Client: The target is anaphase-promoting complex subunit 1: MAFRCKAQTLQVVDTEYSADAVEWCPVEGWHNILACGTYQLKKPESEPGQSRSEGSETPVRLGRLYLYSFEDQMFTPLTEIQRLEMVAILDLKWCHIPIAGRPVLGIANAQGVVKLAHLMGSE

The starting nanobody, numbered sequentially, is: EVQLQESGGGLVQAGGSLRLSCAASGSIASFIIMGWYRQAPGKQREVVAVIYSSGNTQYVDSVKGRFTISRDNAKNTVYLQMNSLKPEDTAVYYCNVAYLGNGYKKEWGKGTLVTVSS

Co-folded model of the target and the binder:
Amino acid sequence: MAFRCKAQTLQVVDTEYSADAVEWCPVEGWHNILACGTYQLKKPESEPGQSRSEGSETPVRLGRLYLYSFEDQMFTPLTEIQRLEMVAILDLKWCHIPIAGRPVLGIANAQGVVKLAHLMGSE
Amino acid sequence: EVQLQESGGGLVQAGGSLRLSCAASGSIASFIIMGWYRQAPGKQREVVAVIYSSGNTQYVDSVKGRFTISRDNAKNTVYLQMNSLKPEDTAVYYCNVAYLGNGYKKEWGKGTLVTVSS
């Protein structure tokens, strides 16, 4: 073997919905930011004794975007910065060029939409 | 930029209590992580307690049940209530914060000395 390594788990984080995309931010100064996109199919519900809603007969594809920071000398390396509810996420990509000095995340969703999200500082 | 000012250190007898404060100045509206670290003479700096933006807290085992971290978001201040102090708690205590500024940023305070006499 020219190269030997073994993966070892550093941390497990439960995203509740199926996690289907992760991307480290490639922008200088932001390399320890990780984005995670999730996907959850929610089927329509019927309850006894209630009128059925016409707006709930189709499955809904829910998603949640997570942003984490990574710290190698903390109790747990990943810290959740933010979570955002949205349509199910199929893919994430960061722009490698910052816009106005801030990272931009492209979000492809299950309804054929691409959203751009700007990572904002606390300032 | 963020500047940190610790206060509340001093000399206390074993079994006593101290409350450390760390006030953060600057234009930062929120912090991802605020925490306290300590460094005893001849030892490596260790994490003591952290509080996350969610309000969740974590402690090193040696201080669980004795120390409590809390924060006041309106004042951008983090506190460490230290009860039942032991001589082995003697150290310089450092405040640390993490936030998103122009990049991911961490800032350290200058430290406050805590001495616990037997």
């Amino acid at each position: 073997m020219a190269f030997r390594c073994k993966a070892q788990t550093l941390q497990v984080v439960d995203t509740e919905y199926s996690a289907d995309a992760v991307e480290w931010c490639p922008v200088e100064g932001w390399h320890n930011i990780l984005a995670c996109g999730t996907y959850q199919l929610k089927k329509p519900e019927s309850e006894p004794g209630q009128s059925r809603s016409e707006g709930s007969e189709t499955p809904v594809r829910l998603g949640r975007l997570y942003l984490y920071s990574f710290e190698d000398q903390m109790f747990t390396p990943l810290t959740e910065i933010q979570r955002l509810e949205m349509v199910a996420i199929l893919d994430l990509k960061w722009c490698h060029i910052p816009i106005a000095g801030r990272p931009v995340l492209g979000i492809a969703n299950a309804q054929g939409v691409v959203k751009l999200a700007h990572l904002m500082g606390s300032e | 930029e963020v500047q940190l000012q610790e206060s509340g250190g001093g000399l206390v007898q074993a079994g006593g209590s101290l409350r450390l404060s760390c006030a953060a100045s600057g234009s930062i509206a929120s912090f991802i992580i605020m925490g306290w670290y300590r460094q005893a003479p001849g030892k490596q700096r260790e994490v003591v307690a952290v509080i996350y933006s969610s309000g969740n807290t974590q402690y090193v085992d040696s201080v669980k049940g004795r120390f409590t971290i809390s924060r006041d978001n309106a004042k951008n201040t983090v506190y460490l209530q230290m009860n039942s102090l032991k001589p082995e708690d003697t150290a310089v205590y450092y405040c640390n914060v993490a936030y998103l500024g122009n990049g991911y940023k961490k800032e350290w305070g200058k430290g406050t000395l805590v001495t616990v006499s037997s």

Consultant: All structures and binding effects here are computed predictions, not measurements.

Client: The first trial is Ala29Ser/Ser53Ile. In the binder, CDR1's Ala29 grazes target Ser122, while CDR2's Ser53 has no consistent partner. How do you rate this for binding?

Consultant: Beneficial, the predictions suggest, so it becomes the parent sequence. Ser29 still grazes target Ser122, and Ile53 just reaches target Glu80. Such faint contacts don't explain the gain, and neither replacement can take sole credit.

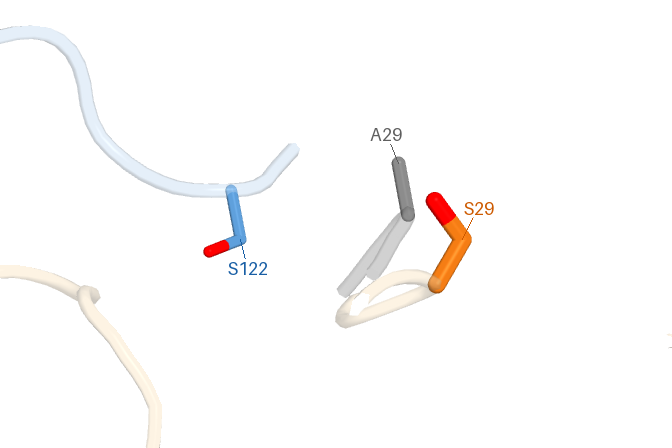
Ala29Ser beside target Ser122, with the old side chain gray, the new one orange and the target blue. Each close-up shows one of several predicted models, with close polar atoms joined by dashes; the description keeps to bonds found in a majority of the models.

Client: CDR2's Tyr52 rests against target Thr79. Is Tyr52Glu an improvement or a regression?

Consultant: A predicted improvement, and it joins the parent sequence. Glu52 contacts target Met74 as well as Thr79. Binder Val50 and Gln58 stop leaning on target Phe75, but Gln58 now meets target Met74 and hydrogen-bonds to the backbone of Phe75 and Thr76. Removing the bulky ring may let CDR2 settle against this target loop.

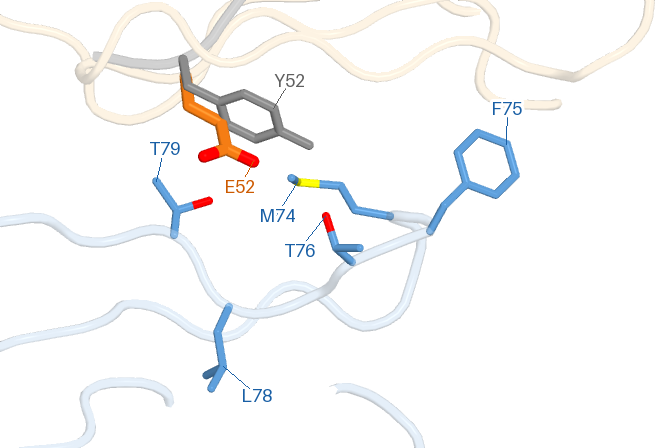
Tyr52Glu with target Met74, Phe75, Thr76 and Thr79.

Client: CDR2's Tyr59 brushes target Phe75. Is Tyr59Arg worse at binding than the parent sequence?

Consultant: No, they're predicted to be comparable, so Tyr59 stays. Arginine makes the same marginal contact, probably too little for its charge to matter.

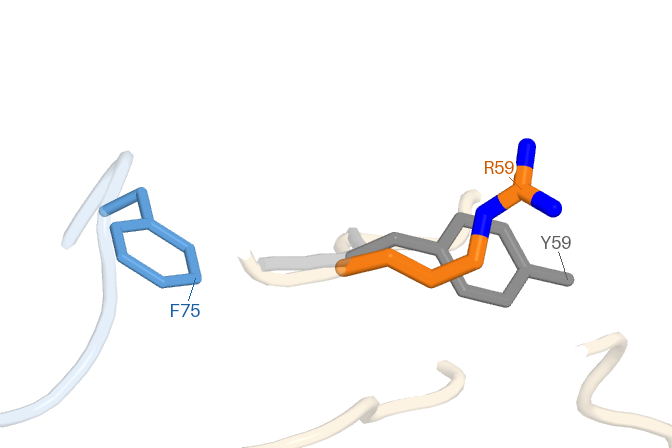
Tyr59Arg beside target Phe75.

Client: CDR2's Gln58 contacts target Met74 and hydrogen-bonds to Phe75 and Thr76. CDR3's Leu100 lies against target Trp30 and Gly121, pairing backbones with Ser122. Is Gln58Ser/Leu100Arg worse at binding the target?

Consultant: Yes, it is predicted to be far worse, and is dropped. The variant cannot be placed reliably, so its contacts are unknown. Serine may be too short for glutamine's hydrogen bonds, and arginine may suit leucine's nonpolar surroundings poorly, but the effects can't be separated.

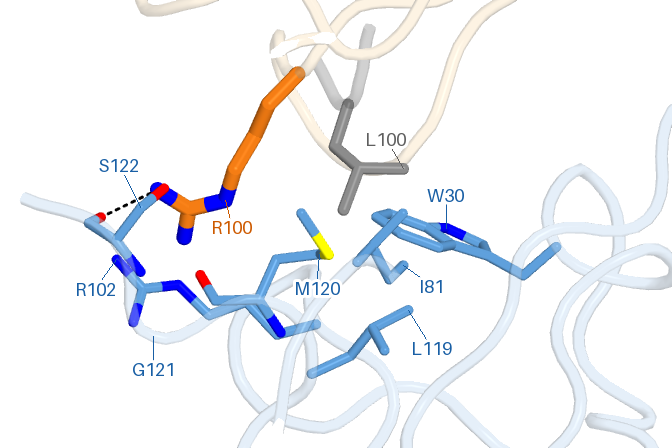
Leu100Arg with target Trp30, Arg102, Leu119, Gly121 and Ser122.

Client: CDR1's Ile32 sits against target Thr79 and Ile81, while binder Gln58 holds the target's Met74 to Thr76 stretch. Does Ile32Ser/Gln58Arg bind more tightly than the parent sequence?

Consultant: No, far less tightly by prediction, so it isn't kept. Ser32 loses steady contact. Arg58 hydrogen-bonds to target Thr76 and Thr79 and touches Phe75, but lacks the bond to its backbone. Binder Gly101 also loses its bond to target Arg102. Lost hydrophobic contact, an altered hydrogen-bond network or both could be responsible.

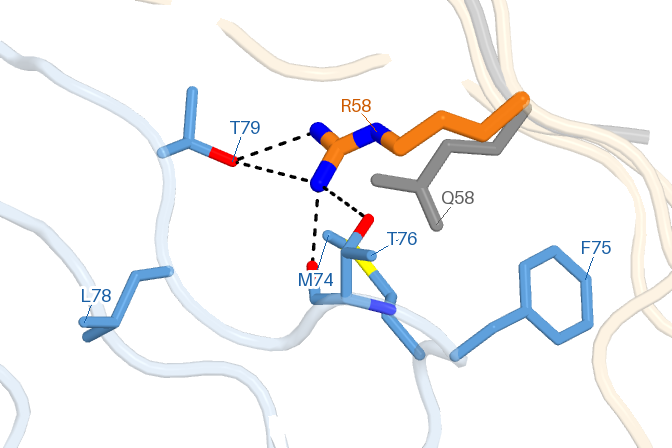
Gln58Arg with target Met74, Phe75, Thr76 and Thr79.

Client: In CDR3, Leu100 contacts target Trp30 and Gly121, and Lys106 forms a salt bridge with target Glu71. How do you rate Leu100Ile/Lys106Arg?

Consultant: Very harmful to predicted binding, so the parent sequence stands. Both new residues keep those partners, and although binder Val50 loses target Met74, the contacts don't explain so large a drop. Even conservative replacements can be costly.

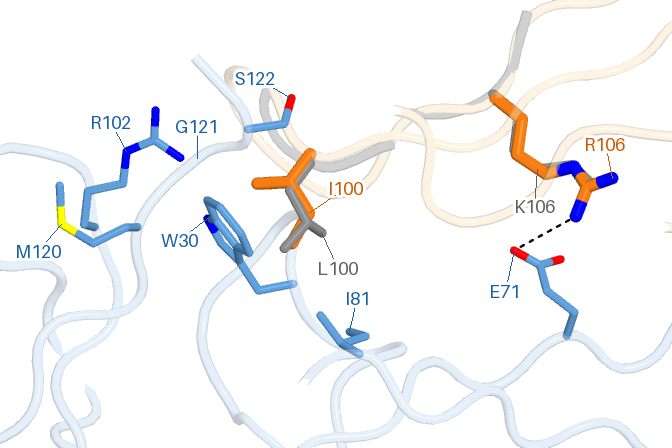
Leu100Ile/Lys106Arg with target Trp30, Glu71, Gly121 and Ser122.

Client: The binder's Ile33, in CDR1, touches target Met74 and Thr79, and its Gln58 bonds to target Phe75 and Thr76. Is Ile33Tyr/Gln58Phe an improvement or a regression?

Consultant: A predicted regression, and it is set aside. Tyr33 keeps only target Met74. Phe58 lies against target Phe75, but its side chain cannot supply glutamine's hydrogen bonds. Either loss might outweigh the gains, which include a bond from binder Glu52 to target Thr79.

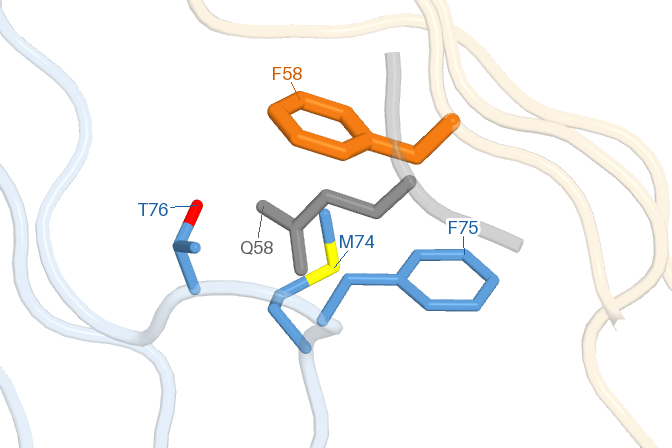
Gln58Phe with target Met74, Phe75 and Thr76.

Client: Binder Tyr59 only skims target Phe75. Is Tyr59Gln worse than the parent sequence?

Consultant: No, their computed binding is comparable, and tyrosine remains. Glutamine skims the same residue, suggesting the aromatic ring adds little.

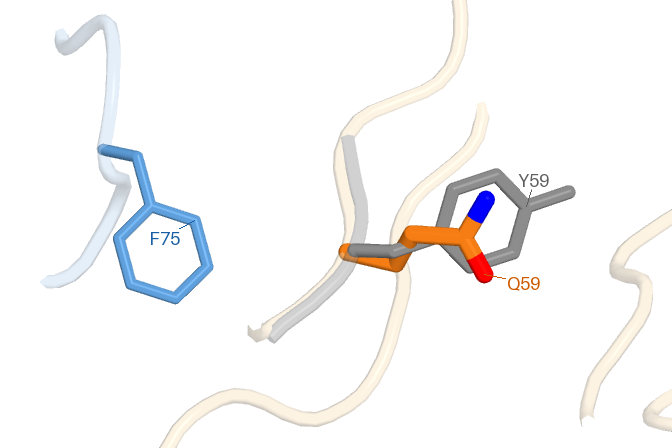
Tyr59Gln beside target Phe75.

Client: In CDR3, Gly103 grazes target Gly29 and Trp30. Its neighbor Tyr104 contacts target Asn32 and Ser69, hydrogen-bonds to Glu71 and pairs backbones with Gly29. Is Gly103Ser/Tyr104Thr worse at binding the target?

Consultant: Yes, far worse in the predictions, and it is discarded. Ser103 meets target Gly29, and Thr104 bonds to target Gly29 and Asn32 but no longer reaches Ser69 or Glu71. Binder Gln58 also loses part of its hold. Tyrosine's reach or glycine's backbone freedom may be needed; this trial can't say which.

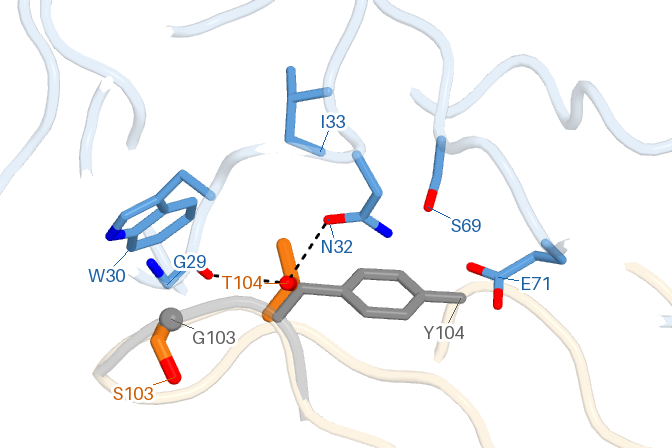
Gly103Ser/Tyr104Thr with target Gly29, Trp30, Asn32, Ser69 and Glu71.

Client: CDR1's Ser27 lightly touches target Glu123. Does Ser27Phe bind more tightly?

Consultant: No, it is expected to bind about as tightly, so serine stays. The ring makes only the same glancing contact, apparently finding nowhere to bury itself.

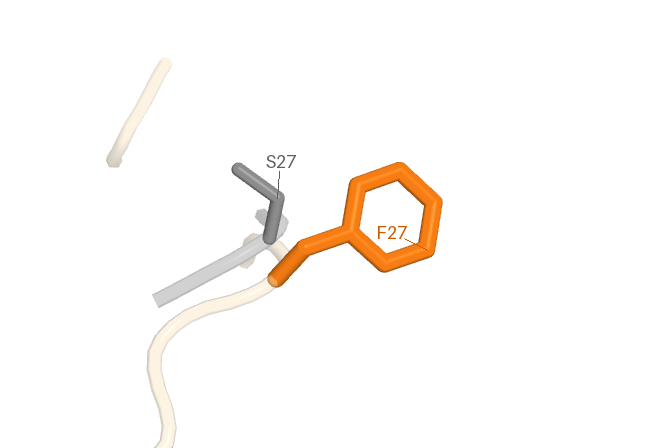
Ser27Phe, with no target residue close enough to be drawn.

Client: CDR3's Ala98 has no lasting contact with the target. How do you rate Ala98Val?

Consultant: Beneficial for predicted binding, and it enters the parent sequence. Val98 just reaches target Glu71, and binder Tyr104 gains contact with the target's Ile33. The larger side chain may help indirectly by bracing CDR3.

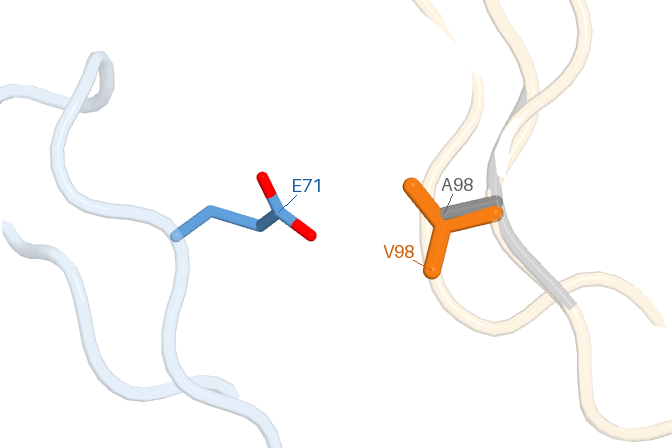
Ala98Val beside target Glu71.

Client: Binder Ile33 contacts target Met74 and Thr79, and binder Gly103 brushes target Gly29 and Trp30. Is Ile33Pro/Gly103Val an improvement or a regression?

Consultant: A large predicted regression, so neither is kept. No trustworthy bound arrangement emerges. Proline removes a backbone hydrogen-bond donor, and valine disfavors turns that glycine allows, so either could distort its loop.

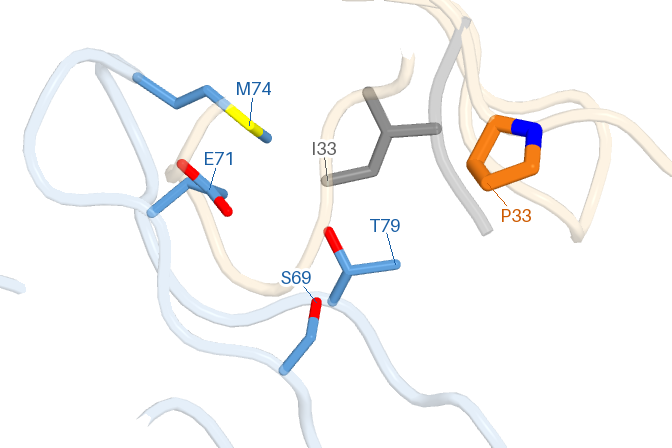
Ile33Pro laid onto the earlier design's pose, with target Ser69, Glu71, Met74 and Thr79.

Client: Binder Tyr59 still sits at the edge of target Phe75. Is Tyr59Phe worse than the parent sequence?

Consultant: No, modelled binding is comparable, and the parent sequence is unchanged. The faint contact persists, so the hydroxyl looks dispensable, consistent with arginine and glutamine being tolerated here.

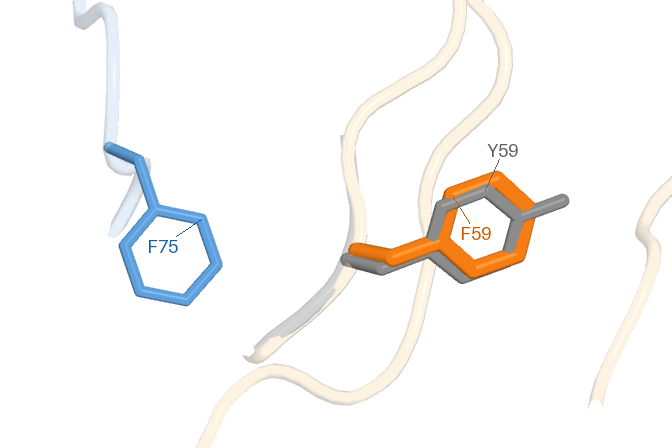
Tyr59Phe beside target Phe75.

Client: Binder Ser27 grazes target Glu123, and CDR3's Gly101 hydrogen-bonds through its backbone to target Arg102. Is Ser27Gly/Gly101Asp worse at binding the target?

Consultant: No, it is predicted to be about equivalent, and isn't adopted. Neither new residue keeps a stable contact, so aspartate gains no salt bridge to target Arg102. Binder Ser30 also loses its bond to target Ser122. The lost bonds may contribute little, perhaps because water can replace them.

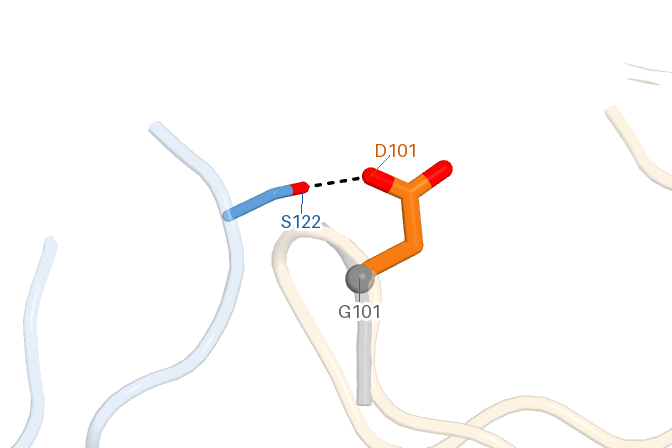
Gly101Asp with target Ser122.

Client: Binder Leu100 now nestles against target Trp30, Leu119 and Gly121, still pairing backbones with Ser122. Does Leu100Gln bind more tightly?

Consultant: No, far less tightly in the predictions, so leucine stays. Gln100 keeps target Trp30 and the backbone pairing, and adds hydrogen bonds to target Gly29 and Asn32, but loses Leu119 and Gly121. Binder Ile33, Gln58 and Tyr104 also shed contacts. The new polar bonds apparently cannot replace leucine's hydrophobic fit.

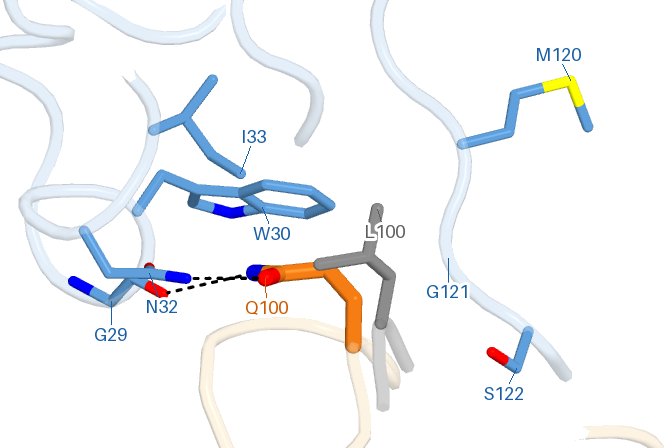
Leu100Gln with target Gly29, Trp30, Asn32, Gly121 and Ser122.

Client: CDR1's Ser30 hydrogen-bonds through its backbone to target Ser122. How do you rate Ser30Thr?

Consultant: Neutral, going by the predictions, so serine is retained. Threonine makes the same bond, probably because it depends little on the side chain.

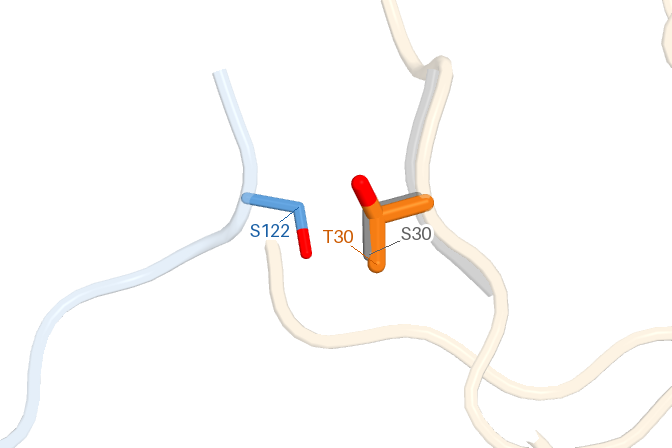
Ser30Thr beside target Ser122.

Client: Which design is best overall?

Consultant: Ala29Ser/Tyr52Glu/Ser53Ile/Ala98Val, which has a confidently modelled interface and is predicted to bind far better than the start: EVQLQESGGGLVQAGGSLRLSCAASGSISSFIIMGWYRQAPGKQREVVAVIEISGNTQYVDSVKGRFTISRDNAKNTVYLQMNSLKPEDTAVYYCNVVYLGNGYKKEWGKGTLVTVSS

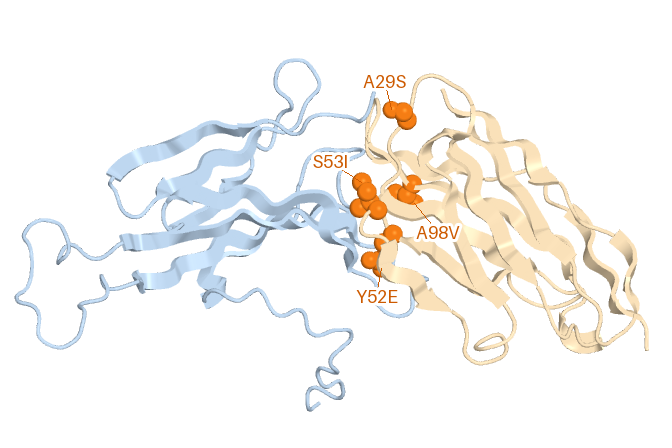
The final complex, with the target pale blue, the binder pale orange and side chains that differ from the start as orange spheres.

Client: What does this target want from a binder?

Consultant: In CDR3, the predictions most clearly favor leucine at 100, against target Trp30, Leu119 and Gly121. They also favor valine over alanine at 98, and glutamate over tyrosine at CDR2 position 52, beside target Thr79.

Other preferences are less certain because they come from paired replacements. The favored binders keep hydrophobic Ile32 and Ile33 over target Met74, Thr79 and Ile81, and Gln58 hydrogen-bonding to the target backbone at Phe75 and Thr76. They also keep flexible Gly103, with Tyr104 and Lys106 engaging target Glu71. Binder Ser29 and Ile53 are favored as a pair.

Binder positions 27, 30, 59 and 101 tolerate the replacements tried without predicted gain. The predictions argue against a polar residue at 100 and, more tentatively, against replacing Gln58, shrinking Ile32 or Tyr104, or restricting the backbone at 33 or 103.